The target is an HTH hxlR-type domain-containing protein from Gammaproteobacteria, possibly a single domain of it, and the starting design is a 70-residue minibinder. All structures and binding changes described here are computed, not measured.

Target: MINVFEYRSDCPLAKTLEAIGDRWSLIIIRDLALGAKTYSELENNPEKITTNILANRLKKLTTFSIVEKTLYQERPKRYTYGLTHKGKCLIPVLLELVKWGEEHIDNECLYPAEENQSAQG

Starting design: NPPTRLERELFPLFMHYARGMLRLHGNRLSEAQKAMLKRRIANIFPDNPGFRRFAERAFDELVAAYEAMN

Predicted structure:
């Protein structure tokens, strides 16, 4: 078992990948950015995340201060999940990955790549 | 009212997500699932009721289009 807090190098990209460089962490961040709040909402996603993976990744993302768990009901205790400020700073990065996927994997013109207003054409 | 930059960028991503959910559930969603996804639209766009209404309409049209394929 590799300790996720042991950085392989000082490169900021390499350090970032220790936190979010698996197949699921950015999917969870996507779902939170799209308004998911409960464990059930995060588990019920199109990629079919298993509960064991979701629990493990939520723990890691919380340890890296990307995700926070908030009590919203005391009896019985119920929690929601959300992005911290640090986690919200990943939203622009996530959106650039989406743009890249649309351009280079989909090979379709779904939406124009854009910085401001959409321009058709 | 034009949407903000963030709203413009998150809306297409929500629509990708919604298409994924529809395909996962046989090109249809229960009324409970539709209501849940509409609550998520409200959570994404809390301060833009015009864009929220647009997003909800677009979501309803997407659901109808997928159900027609069944």
């Amino acid at each position: 078992m590799i300790n996720v807090f042991e950085y392989r190098s000082d490169c900021p990209l390499a350090k970032t990948l220790e936190a979010i460089g698996d197949r699921w962490s950015l999917i969870i961040i996507r779902d939170l950015a799209l308004g998911a709040k409960t464990y059930s909402e995060l588990e019920n996603n199109p990629e079919k995340i298993t509960t064991n993976i979701l629990a493990n990744r939520l723990k890691k993302l919380t340890t890296f201060s990307i995700v926070e768990k908030t009590l919203y009901q005391e009896r019985p205790k119920r929690y929601t999940y959300g992005l911290t400020h640090k986690g919200k700073c990943l939203i622009p990065v996530l959106l650039e990955l989406v743009k890249w996927g649309e351009e280079h994997i989909d090979n379709e013109c779904l939406y124009p790549a854009e910085e401001n207003q959409s321009a058709q054409g | 009212n034009p949407p903000t930059r963030l709203e413009r960028e998150l809306f297409p991503l929500f629509m990708h997500y919604a298409r994924g959910m529809l395909r996962l559930h046989g090109n249809r969603l229960s009324e409970a699932q539709k209501a849940m996804l509409k609550r998520r639209i409200a959570n994404i766009f809390p301060d833009n009721p015009g864009f929220r209404r647009f997003a909800e309409r677009a979501f309803d049209e997407l659901v109808a289009a997928y159900e027609a394929m069944n």

On the binder's first helix, Glu9 rests against target Leu95, Leu13 meets target Arg30, Leu34 and Val98, and His16 hydrogen-bonds to target Glu102. Binder Tyr17, Met21 and Leu24 lie around target Pro46. On the second helix, Ile44 touches target Leu34, while Arg40 and Asn43 engage the target loop from Gly35 to Lys37.

Each candidate is made from, and compared with, the best design so far, called the template. Mutations always refer to the binder.

## Candidate 1

It would seem from the prediction that Pro12→Lys/His25→Tyr leaves affinity for the target far lower. In the template's first helix, Pro12 has no consistent target contact and His25 only grazes target Asn44. The variant cannot be placed reliably on the target, and such marginal contacts do not explain why.

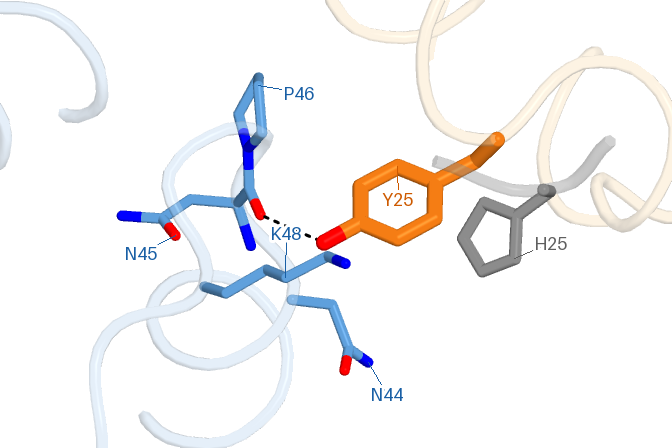
His25→Tyr near target Asn44, Pro46 and Lys48, with the old side chain gray, the new one orange and target residues blue. Here and below, any dashes link polar atoms that lie close in one sampled model; the text follows the consensus of the predictions, so the two can differ.

## Candidate 2

Gly20→Phe likely makes a much tighter binder than the template, as modelled. Glycine hardly reaches target Pro46, whereas phenylalanine lies against it, an aromatic–proline pairing that plausibly fills empty space.

The binder also shifts. Its Glu9, Pro12 and His16 gain contact with target Pro92, Leu95 and Val98, respectively. Binder Leu13 leaves target Arg30, Met21 leaves target Asn45, and Tyr17 loses a hydrogen bond to the backbone of target Asn44. This candidate becomes the template.

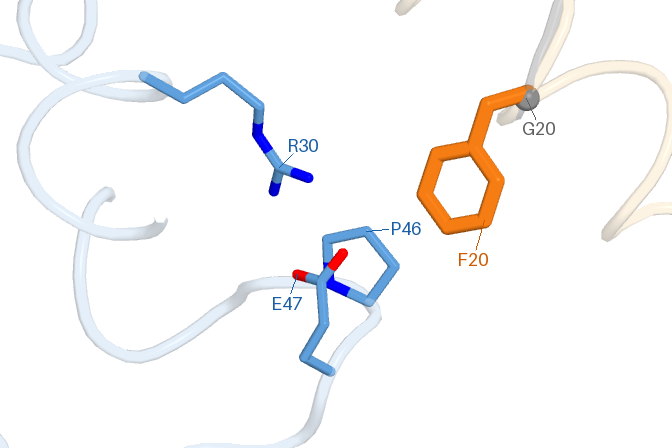
Gly20→Phe near target Arg30, Pro46 and Glu47, with the old binder laid onto the new pose.

## Candidate 3

The interaction made by the Phe14→Ile variant is predicted to lose much of its strength. Phe14 only brushes target Leu34, yet its replacement leaves no dependable binding pose. That contact explains little; the ring may also support the binder's own fold.

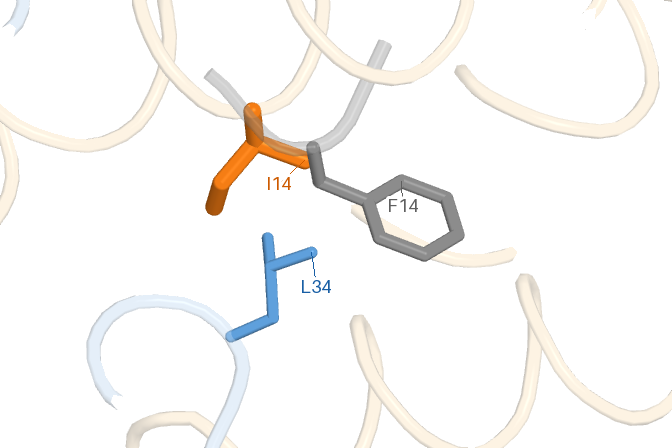
Phe14→Ile beside target Leu34.

## Candidate 4

Leu13→Gln/Phe14→Trp appears to leave predicted affinity far lower. Leu13 now sits against target Leu34, Leu94 and Leu95, with Phe14 at the edge of that patch, and the variant finds no convincing placement. A polar amide among leucines could be responsible, as could the bulkier neighboring ring.

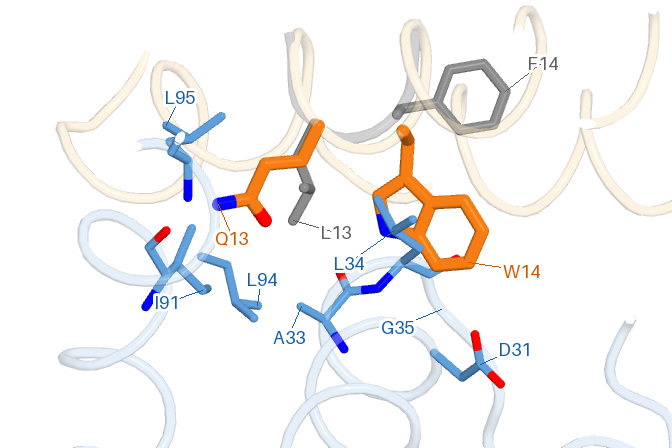
Leu13→Gln/Phe14→Trp near target Leu34, Leu94 and Leu95, with the variant laid onto the earlier pose.

## Candidate 5

Leu24→Met/Arg40→His is expected to make a much looser binder. Methionine keeps leucine's contact with target Pro46. Arg40 spans target Leu34, Gly35 and Ala36, but histidine reaches only Leu34, hydrogen-bonding to its backbone. Binder Asn43 also lets go of target Gly35, and Leu13 of target Leu34. The shorter residue 40 is a plausible cause, though it is not tested alone here.

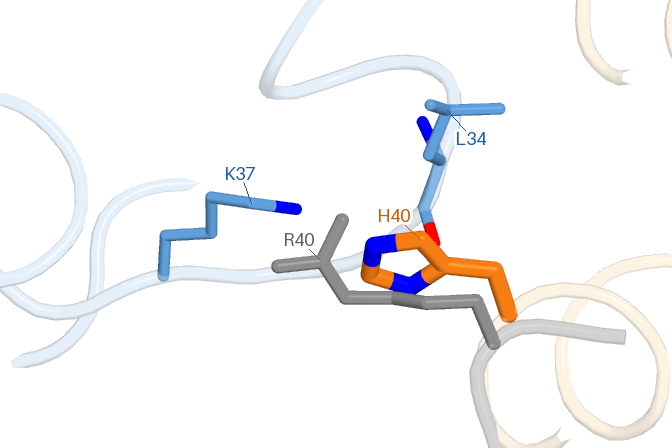
Arg40→His near target Leu34 and Lys37, with the old binder laid onto the new pose.

## Candidate 6

The modelled interaction of the Leu10→Met/Ile44→Asn variant weakens sharply. Leu10 normally contacts target Ala33 and Ile91, and Ile44 covers target Leu34; the variant has no reliable pose. Polar asparagine seems ill suited to covering a leucine, but the methionine may contribute too.

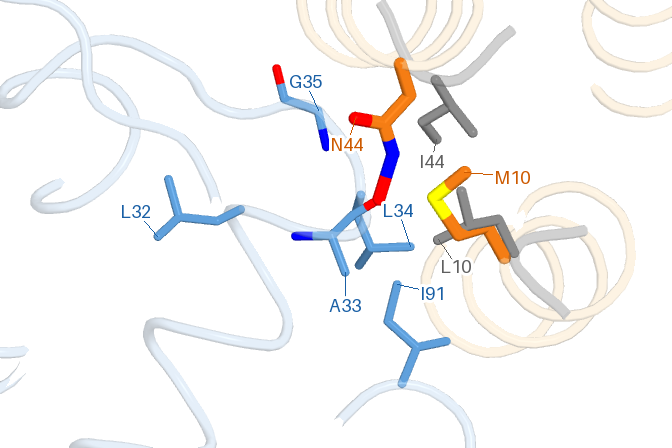
Leu10→Met/Ile44→Asn near target Ala33, Leu34 and Ile91.

## Candidate 7

It would seem that Leu13→Trp/Arg40→Met leaves computed affinity far lower. No trustworthy complex emerges. Tryptophan may be too large for the space Leu13 fills among the target leucines, while methionine lacks the charged tip that Arg40 carries along the target loop.

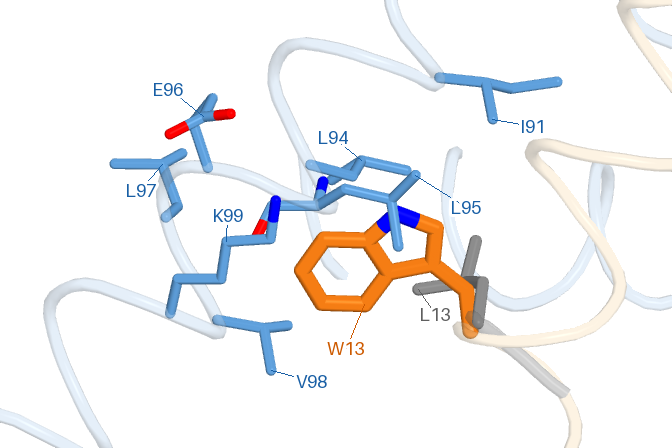
Leu13→Trp near target Leu94, Leu95 and Val98, with the variant laid onto the earlier pose.

## Candidate 8

Arg40→Gln is predicted to make a much looser binder. Glutamine touches target Leu34 but no longer Gly35 or Ala36. Binder Asn43 loses its hydrogen bond to the backbone of target Gly35, Leu13 slips off target Leu34, and Tyr17 leaves target Pro46. This single mutation suggests that arginine's reach, and perhaps its charge, steadies the wider interface.

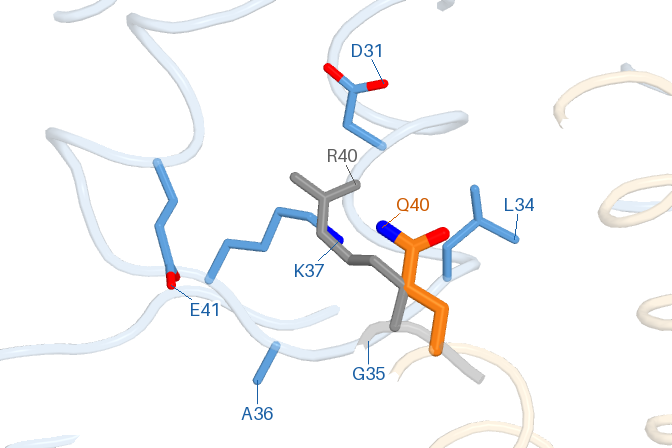
Arg40→Gln near target Leu34, Gly35, Ala36 and Lys37.

## Candidate 9

The interaction made by the Glu9→Ala variant is computed to be far weaker. Glu9 lies across target Pro92 and Leu95, and with alanine the binding pose becomes uncertain. A methyl group is probably too short to cover that surface.

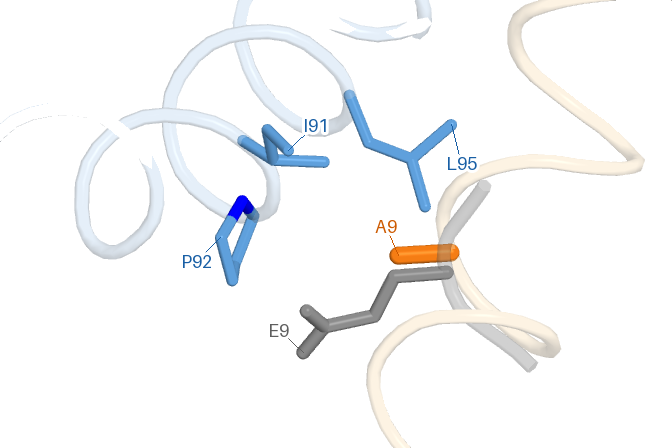
Glu9→Ala near target Ile91, Pro92 and Leu95.

## Candidate 10

Glu9→Gln/Pro46→Glu appears to leave predicted affinity higher. Glutamine keeps the contacts with target Pro92 and Leu95 without bringing a charge to that nonpolar surface. In a binder loop, Glu46 just reaches target Lys37, where proline had no lasting contact. Either change could help, and both pass into the new template.

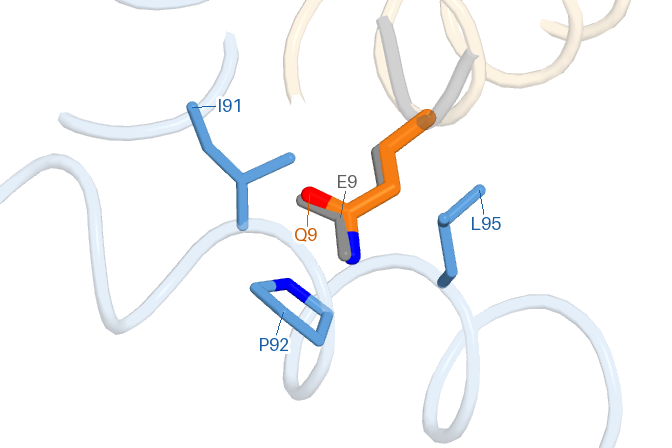
Glu9→Gln near target Ile91, Pro92 and Leu95.

## Candidate 11

Phe14→Tyr/Asn43→His likely makes a looser binder, as modelled. Phe14 rests on target Leu34 in this template, and tyrosine does the same. Histidine stays against target Gly35 and Lys37 but lacks asparagine's hydrogen bond to the Gly35 backbone. That loss may be the cost, although the tyrosine hydroxyl cannot be excluded.

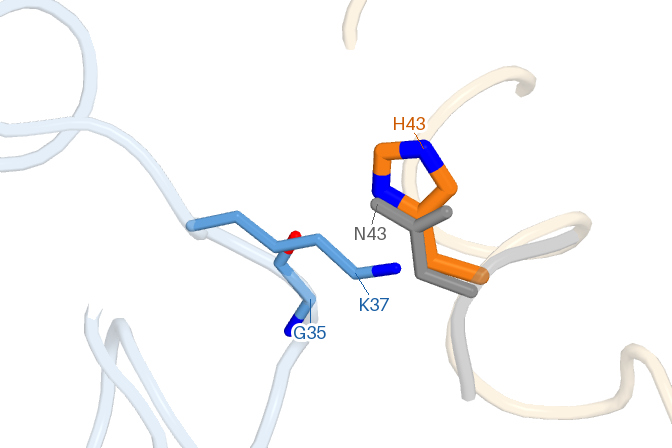
Asn43→His beside target Gly35 and Lys37.

## Candidate 12

The predicted interaction of the Leu13→Tyr/Phe20→Glu variant loses a great deal of strength. The pair puts a large, polar-tipped ring among the target leucines and a charge against target Pro46. Either could explain why no credible pose remains.

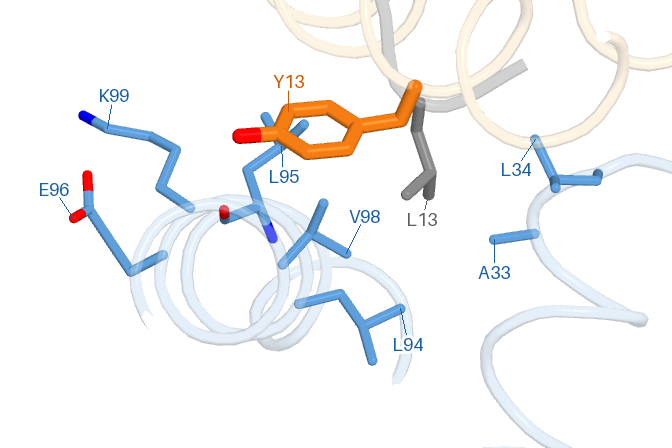
Leu13→Tyr near target Leu34, Leu94 and Leu95, with the variant laid onto the earlier pose.

## Candidate 13

It would seem that Leu13→Trp/Met21→Tyr leaves modelled affinity far lower. Leu13 at the target leucines and Met21 at target Pro46 both give way to bulky rings, and the binder cannot be positioned with confidence. Crowding at position 13 would fit candidates 7 and 12 as well, though each carries a second mutation.

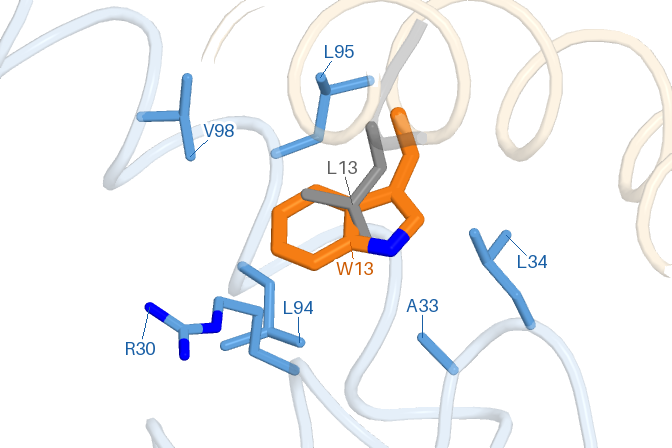
Leu13→Trp near target Leu34, Leu94, Leu95 and Val98.

## Candidate 14

His16→Tyr is expected to make a looser binder. Tyrosine touches target Val98 and Glu102 but does not reproduce histidine's hydrogen bond to Glu102. The longer ring presumably holds its donor in the wrong place.

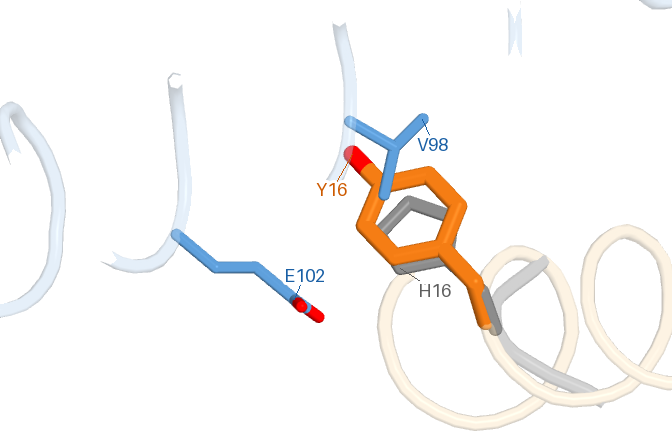
His16→Tyr beside target Val98 and Glu102.

## Candidate 15

The interaction made by the Phe20→Leu variant is predicted to weaken greatly. Leucine still meets target Pro46, and binder Leu24 gains contact there, but Gln9 leaves target Pro92 and Asn43 no longer lies against target Gly35. Hydrophobicity alone seems insufficient; the flat ring may set the binder's position.

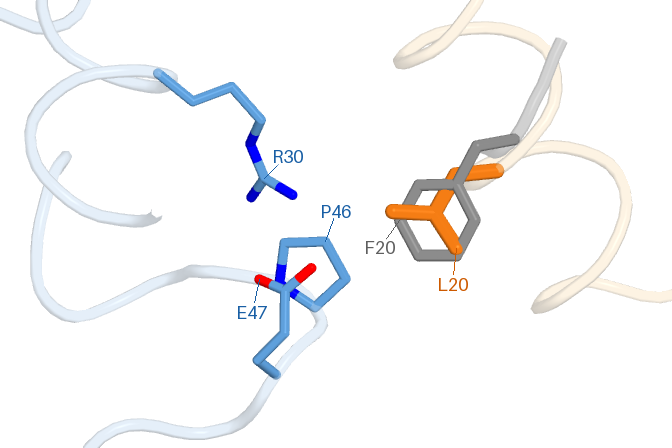
Phe20→Leu near target Arg30, Pro46 and Glu47.

## Candidate 16

Leu6→Glu/Pro12→Glu appears to leave computed affinity higher. Residue 6 skims target Lys88 and Ile91 both before and after. Glu12 keeps proline's contact with target Leu95 and adds a salt bridge to target Lys99. Removing a proline could also steady the first helix, but the mutations are not separated. Both enter the template.

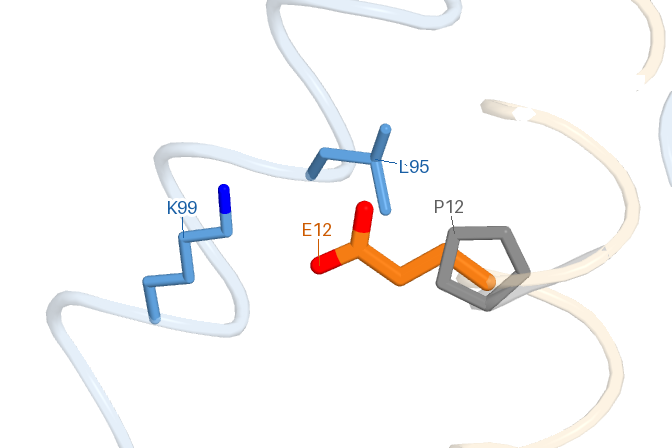
Pro12→Glu beside target Leu95 and Lys99.

## Candidate 17

Leu10→Ile/Glu46→Ile is predicted to make a looser binder. Ile10 retains target Ile91 but loses Ala33, perhaps because it branches closer to the backbone. Ile46 gives up glutamate's light touch on target Lys37, and binder Asn43 stops packing against target Gly35. Either mutation may be responsible.

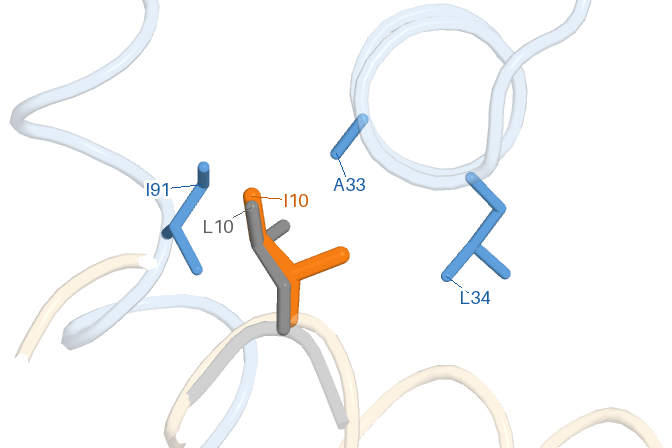
Leu10→Ile near target Ala33, Leu34 and Ile91.

## Candidate 18

The modelled interaction of the Glu12→Arg variant keeps about the strength of the template. Arginine preserves the contact with target Leu95 but loses the salt bridge to target Lys99. The bridge therefore seems dispensable and is a doubtful explanation for candidate 16. The template retains Glu12.

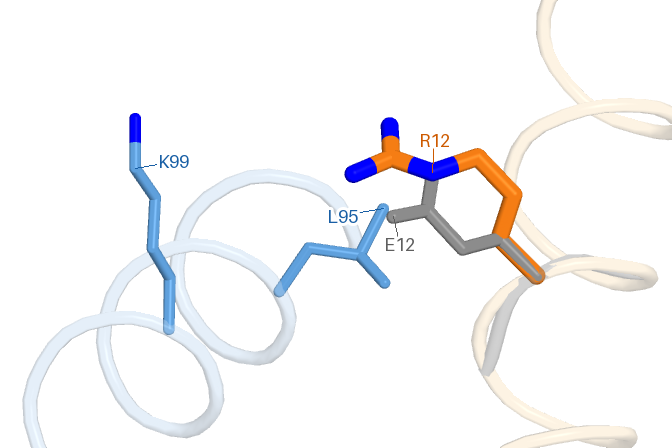
Glu12→Arg beside target Leu95 and Lys99.

## The final design

The best design is candidate 16, carrying Leu6→Glu/Glu9→Gln/Pro12→Glu/Gly20→Phe/Pro46→Glu. Its interface is modelled with confidence, and it is predicted to bind far more tightly than the starting design.

Final design: NPPTREERQLFELFMHYARFMLRLHGNRLSEAQKAMLKRRIANIFEDNPGFRRFAERAFDELVAAYEAMN

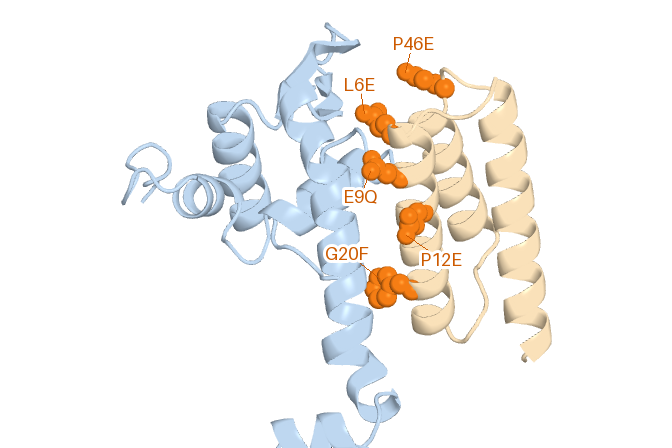
The final complex, with the target pale blue, the binder pale orange and the side chains that differ from the start as orange spheres.

## What the target wants

The predictions favor a binder that covers the target's nonpolar surfaces with well-matched shapes. The clearest preference is phenylalanine at binder position 20, against target Pro46, where glycine and leucine fare far worse. Around target Leu34, they favor Phe14 over isoleucine, and keeping Leu10, Leu13 and Ile44, although the evidence for those three comes only from paired mutations. Binder Tyr17 links target Arg30, Leu34 and Pro46 but is untested.

At the edges, the predictions favor a long side chain such as glutamine at binder position 9, over target Pro92 and Leu95, and histidine at 16 for the hydrogen bond to target Glu102. Along the target's Gly35 loop they favor Arg40 and, less certainly, Asn43. Binder position 12 accepts either glutamate or arginine against target Leu95. Glutamates at 6 and 46 accompany predicted gains without being isolated.

The changes to avoid are shorter side chains at binder positions 9 and 40, loss of the rings at 14 and 20, tyrosine at 16, and probably polar or bulky residues at 13.